The target was Tbd_0687, a bacterial protein of the UPF0225 family. Its binding site spanned several β-strands, the loops beside them and a small part of one helix.

Target sequence: MKRPVEGCTCGSGRPYEACCGRYHAGEPPADAETLMRARYSAYVRGLEAYLRASWHAATRPPTLDLDSTPRPQWIGLTVVSHAPLDATHATVEFVARYKLNGRAFRLHETSRFERVNGNWLYVDGEIRE

Starting design, a helical minibinder of 82 residues: QTLEEQIEALYQKMLREGASEAEIQELERLLEELRAKLLRLLAEDEGGDEEEEHPEANRMFYMLKIKRPSIERAMEEARRQQ

Backbone model:
Amino acid sequence: MKRPVEGCTCGSGRPYEACCGRYHAGEPPADAETLMRARYSAYVRGLEAYLRASWHAATRPPTLDLDSTPRPQWIGLTVVSHAPLDATHATVEFVARYKLNGRAFRLHETSRFERVNGNWLYVDGEIRE
Amino acid sequence: QTLEEQIEALYQKMLREGASEAEIQELERLLEELRAKLLRLLAEDEGGDEEEEHPEANRMFYMLKIKRPSIERAMEEARRQQ
Repeated sequence: MKRPVEGCTCGSGRPYEACCGRYHAGEPPADAETLMRARYSAYVRGLEAYLRASWHAATRPPTLDLDSTPRPQWIGLTVVSHAPLDATHATVEFVARYKLNGRAFRLHETSRFERVNGNWLYVDGEIRE
Repeated sequence: QTLEEQIEALYQKMLREGASEAEIQELERLLEELRAKLLRLLAEDEGGDEEEEHPEANRMFYMLKIKRPSIERAMEEARRQQ
């Protein structure tokens, strides 16, 4: 199978290096939705350090165990809405699709983000029915 | 009351008012029980329809893979306050 250019896993349609790869390399995302897409791609790629670095200090876990069973195969992301609440607070609602043992599932979440010292950070999320 | 509900209730109690070592150990036990339950559910594959909704499995997965790091942070903080 030939795929001369693969789109970023976040679903933007751009190659990874021109999309989430920039943020994984250190460019700060300009808004919460961009950060959320970069964090999704970090889950896909197992980039624990990026996930922890982009986590609000008040909620940041000491470690992540991305390799523990069951391990998902992330197969898609759809951003449902992005709600900038004010200059430093936003929510992003999304559906992430994944497989476990060949069976497909949907994770529907609304995530909260805060901008601290000019940097957008993930705070926490709430699963939607 | 499901395992997810028991875990959520204990986690929220821990966030509001802390937790004893016994409560932290119970939360750890519940999380391991949840993981074992999810793995058993996944092993019971009967060639199911990939389009079929599995809200129980979604909730277990979310708790174990997405939320558990935050729960573990709260357990660490509760232990420091003992």

Nothing was measured in the lab: every structure was predicted, and every outcome was computed from those predictions. Each candidate was built on the current lead, the best design up to that point, and compared with it.

## Candidate 1: R35Q and M75I

Summary for R35Q with M75I: a predicted setback. Arg35, in the binder's second helix, had only grazed target Thr69, whereas glutamine hydrogen-bonded to that residue's backbone. Position 75, in the third helix, made no lasting contact as either methionine or isoleucine. Binder Arg59 also gained a salt bridge to target Glu129, so the contacts did not explain the decline, and the pairing left its source open. The starting design remained the current lead.

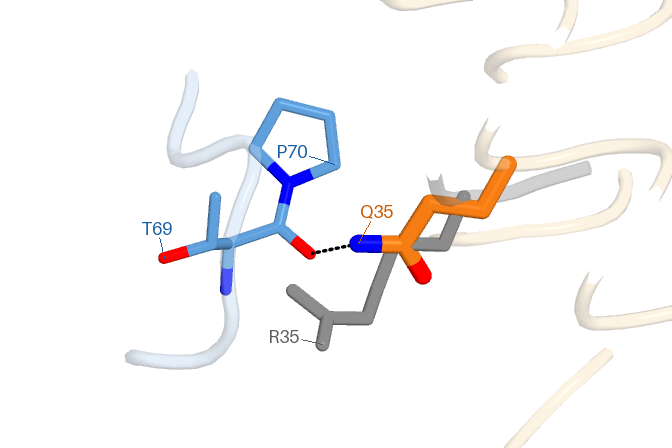
R35Q beside target Thr69 and Pro70, with the old side chain in gray, the new one in orange and target residues in blue. Here and below, any dashes link polar atoms that lie close in one sampled model; the text follows the consensus of the predictions, so the two can differ.

## Candidate 2: A57I and K65F

Together, A57I and K65F were predicted to stabilize the complex. Both lay in the binder's third helix, where position 57 rested against target Phe105 before and after. Lys65 had hydrogen-bonded to target Ser68 and the backbone of Pro70, while phenylalanine settled among target Tyr43, Leu66, Pro72 and Trp74. An aromatic ring plausibly suited this largely nonpolar pocket, although this candidate alone could not divide the credit. Both replacements were carried forward.

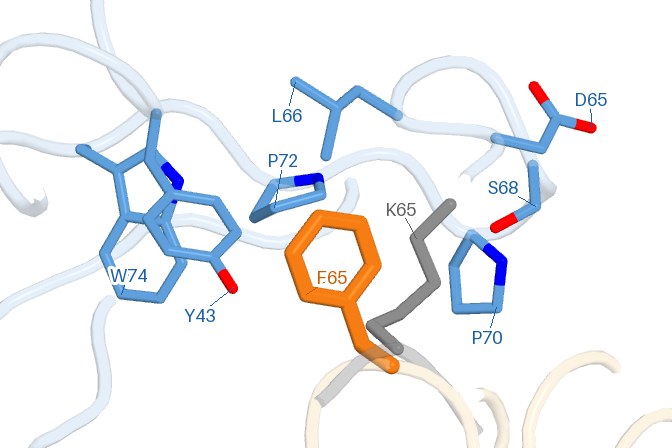
K65F with target Tyr43, Asp65, Leu66, Ser68, Pro70, Pro72 and Trp74.

## Candidate 3: E51D and F65V

When E51D and F65V were introduced into the current lead, predicted binding weakened. Glu51, in the binder's loop, had lain against target Arg97, Ala104 and Arg106, forming a salt bridge with the last; the shorter aspartate held none of these contacts. Valine at 65 gave up the pocket and merely brushed target Pro70. Either loss of reach could have been responsible, and neither replacement was kept.

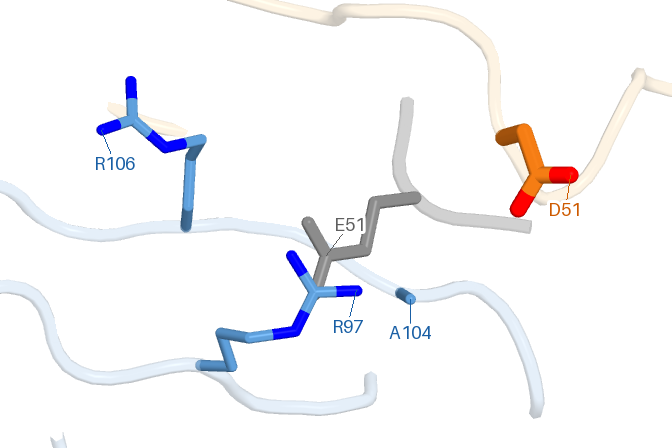
E51D with target Arg97, Ala104 and Arg106.

## Candidate 4: F65M

F65M likely disfavored complex formation in the model. Of the target residues that had surrounded the ring, methionine retained Pro72 but lost Tyr43, Leu66 and Trp74. Since methionine is also hydrophobic, nonpolar character alone seemed insufficient, and the pocket apparently preferred a broad, rigid ring. That reading also fitted the valine variant. Phe65 stayed.

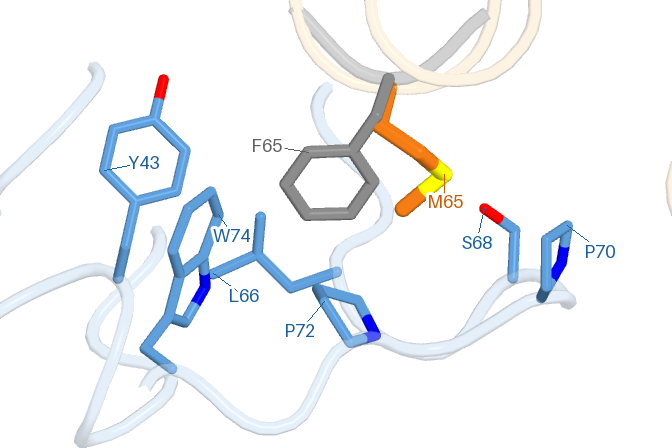
F65M among target Tyr43, Leu66, Ser68, Pro70, Pro72 and Trp74.

## Candidate 5: Y62M

Y62M amounted to a predicted setback. From the binder's third helix, Tyr62 had lain across target Leu107, Glu109 and Ile127 and hydrogen-bonded to the backbone of Gly125. Methionine preserved the contacts with Leu107 and Ile127 only. Tyrosine probably served these strands in two ways, covering nonpolar surface with its ring and engaging the backbone with its hydroxyl. It was retained.

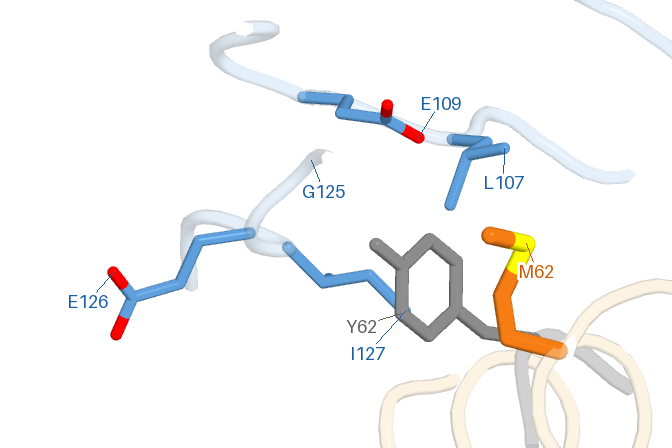
Y62M with target Leu107, Glu109, Gly125, Glu126 and Ile127.

## Candidate 6: R35Q

On its own, R35Q destabilized the modelled complex. In the current lead, binder Arg35 hydrogen-bonded to target Thr69, and glutamine bonded to that residue's backbone. Farther away, binder Glu52 lost contact with target Phe105, and binder Arg73 lost a hydrogen bond to the backbone of target Ala57. The result suggested that R35Q had contributed to the first candidate's decline, and it was again set aside.

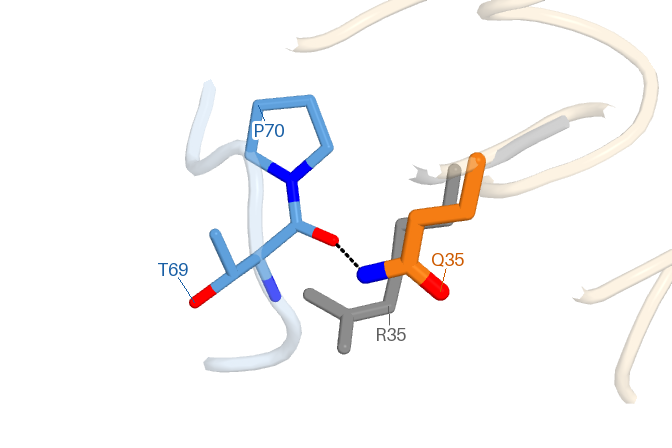
R35Q next to target Thr69 and Pro70.

## Candidate 7: R35F

With R35F in the current lead, predicted binding was greatly weakened. The ring lay against target Thr69 and Pro70 but could not replace arginine's hydrogen bond, and binder Glu52 again parted from target Phe105. This edge of the site seemed to prefer a polar partner, with added nonpolar contact a poor substitute. The replacement was dropped.

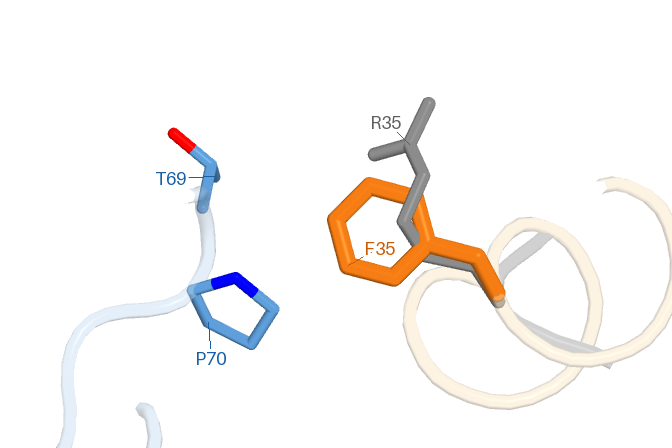
R35F next to target Thr69 and Pro70.

## Candidate 8: R35K

R35K was predicted to disfavor complex formation. Lysine preserved the positive charge but scarcely reached target Thr69, and the contact between binder Glu52 and target Phe105 disappeared once more. Neither lysine's charge nor glutamine's hydrogen bonding had been enough, which pointed to the reach and geometry of arginine's guanidinium group. Arg35 remained.

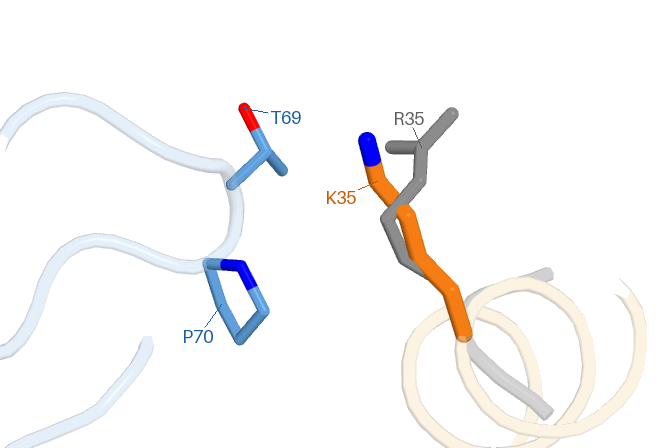
R35K next to target Thr69 and Pro70.

## Candidate 9: R73Y

Summary for R73Y: a computed setback. Arg73, late in the binder's third helix, had run along a target loop and hydrogen-bonded to the backbone of its Ala57, Ala58 and Arg60. Tyrosine touched only target Pro62, which binder Glu76 no longer contacted. Arginine can donate hydrogen bonds to several backbone carbonyls at once, probably the reason it suited this loop better. The current lead stood.

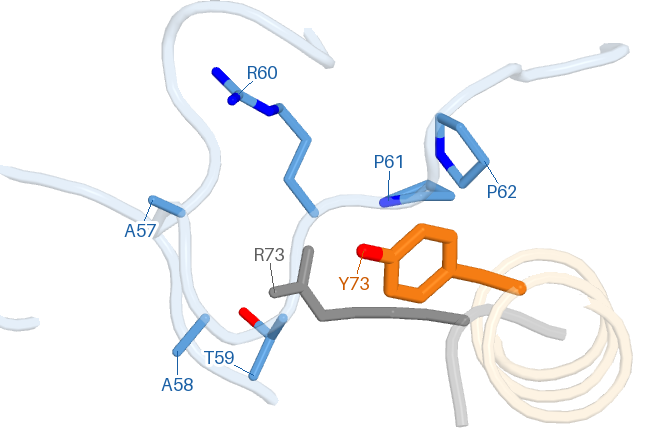
R73Y beside the target loop from Ala57 to Pro62.

## Candidate 10: A43E

A43E left the predicted stability of the complex about the same. This position in the binder's second helix had no persistent target contact with either side chain, so the new charge apparently found no partner. Binder Tyr62 lost its contact with target Glu109 at no evident cost. The replacement was not adopted.

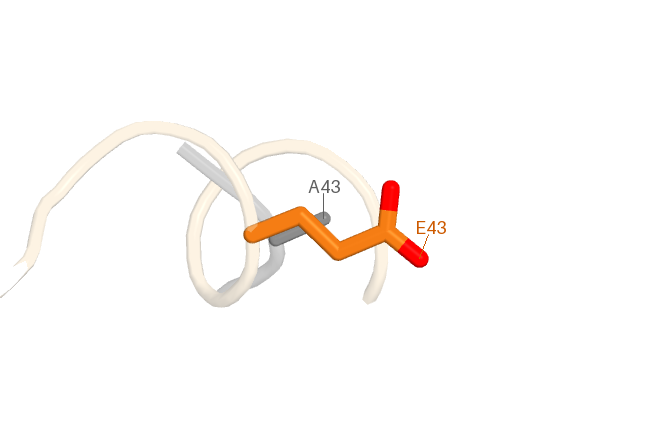
A43E on the binder, with no target residue near enough to be drawn.

## Candidate 11: D45G

When D45G entered the current lead, predicted binding improved. This binder loop position only skimmed target Arg103 before and after, but nearby contacts changed. Binder Gly48 gained a backbone-to-backbone hydrogen bond with target Gly102, and binder Asp49 gained a salt bridge with target Lys99. Glycine permits backbone angles that other residues resist, and may have let the loop settle against the target. D45G was carried forward.

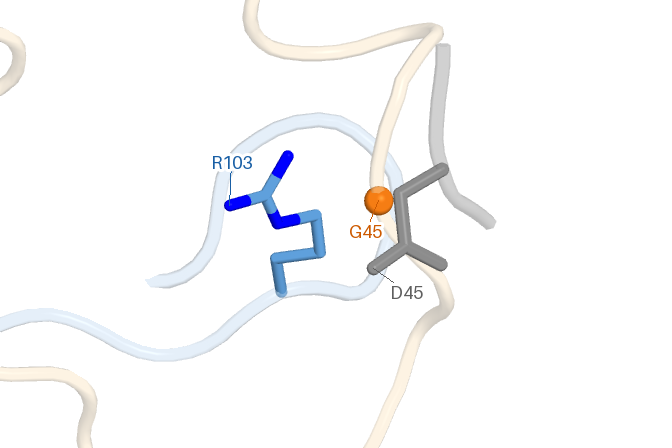
D45G near target Arg103.

## Candidate 12: L31F

L31F likely favored complex formation, according to the prediction. Neither leucine nor phenylalanine at this position in the binder's second helix made sustained contact with the target, so the contacts offered no explanation. An effect on the binder's own packing was possible but unproven. L31F joined the current lead.

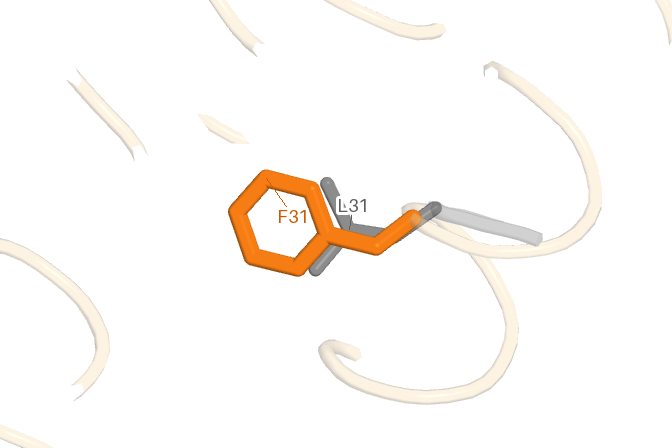
L31F on the binder, with no target residue close enough to appear.

## Candidate 13: E51V

E51V came out as a neutral change in the prediction. Binder Glu51 had by now formed salt bridges with target Arg97 and Arg106. Valine surrendered these but still lay against both arginines and also touched target Phe105, while binder Glu53 took up a salt bridge with Arg106. The acidic neighbor may thus have compensated for the missing charge. Glu51 was kept.

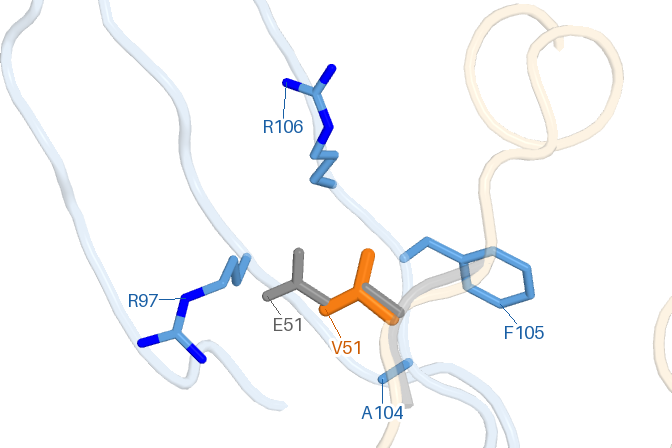
E51V with target Arg97, Ala104, Phe105 and Arg106.

## Candidate 14: I57A

I57A left the modelled complex about as stable as before. Both side chains contacted target Phe105, and isoleucine's extra bulk appeared to add little. Because this replacement undid half of the second candidate, it implied that K65F had supplied most of that earlier gain. The current lead retained Ile57.

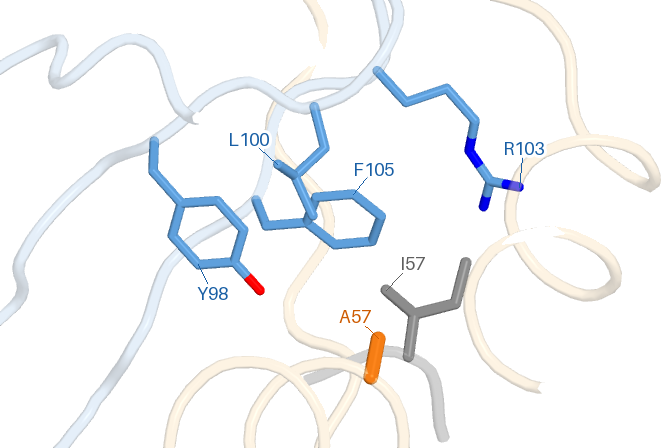
I57A with target Tyr98, Leu100, Arg103 and Phe105.

## Candidate 15: E76F

When E76F was introduced, predicted binding was essentially unchanged. Near the end of the binder's third helix, glutamate and phenylalanine each leaned on target Pro62. Binder Tyr62 gained a hydrogen bond to the backbone of target Glu126 and binder Pro69 reached target Trp55, but binder Ile66 lost target Tyr43. These shifts may have offset one another, and Glu76 stayed.

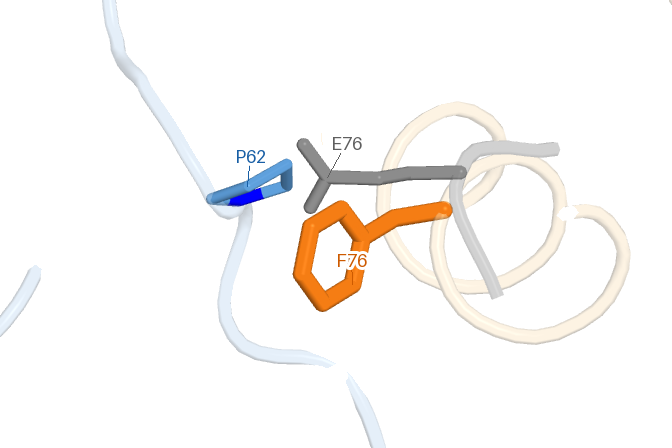
E76F beside target Pro62.

## Candidate 16: E46W

E46W was predicted to disfavor complex formation strongly. Glu46, in the binder's loop, had hardly met target Arg103, whereas tryptophan pressed against it. Meanwhile, the backbones of binder Leu41 and Leu42 lost their hydrogen bonds to that arginine, and binder Gly48 lost its bond to target Gly102. The bulky indole probably gained its contact by disturbing a more valuable polar network. It was not kept.

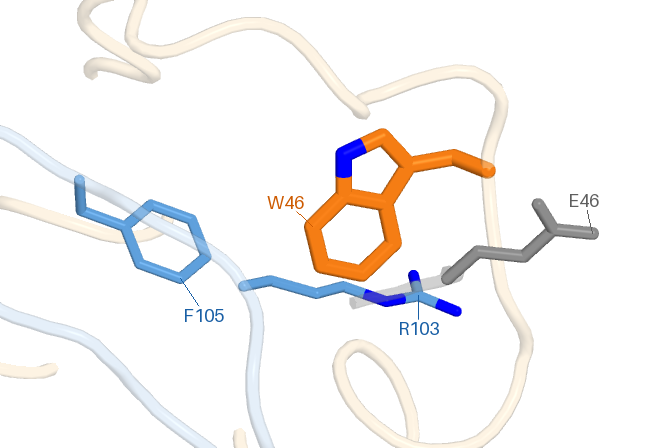
E46W with target Arg103 and Phe105, the old binder superimposed on the new pose.

## The final design and what the target favored

The best design overall was candidate 12, which carried L31F, D45G, A57I and K65F. It ranked far above the start in predicted binding, and its interface was modelled with confidence.

Final sequence: QTLEEQIEALYQKMLREGASEAEIQELERLFEELRAKLLRLLAEGEGGDEEEEHPEINRMFYMLFIKRPSIERAMEEARRQQ

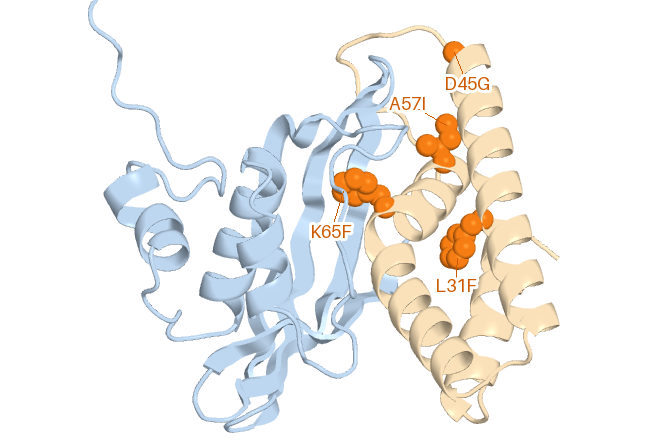
The whole final complex, with the target in pale blue, the binder in pale orange and side chains that differ from the start as orange spheres.

The predictions favored an aromatic core on the binder's third helix. Phe65 filled the pocket of target Tyr43, Leu66, Pro72 and Trp74, while binder Tyr62 combined ring contacts with hydrogen bonding on the target's strands. Binder Phe61, Leu38, Leu39 and Leu42, although never varied, extended the nonpolar surface over target Pro70, Tyr98 and Leu100.

Around that core, the predictions preferred arginine at binder position 35, facing target Thr69, and at 73, facing exposed loop backbone. They also favored glycine at 45, in a loop whose acidic residues met the target's lysine and arginines, and phenylalanine at 31, for reasons the contacts did not reveal. Binder positions 43, 51, 57 and 76 tolerated the single replacements tried.

The changes to avoid, by these predictions, were trading the rings at 62 and 65 for aliphatic side chains, replacing either flanking arginine, and placing tryptophan at 46 beside target Arg103. Aromatic bulk appeared useful where the target offered a pocket, and costly at the rim where it displaced hydrogen bonds.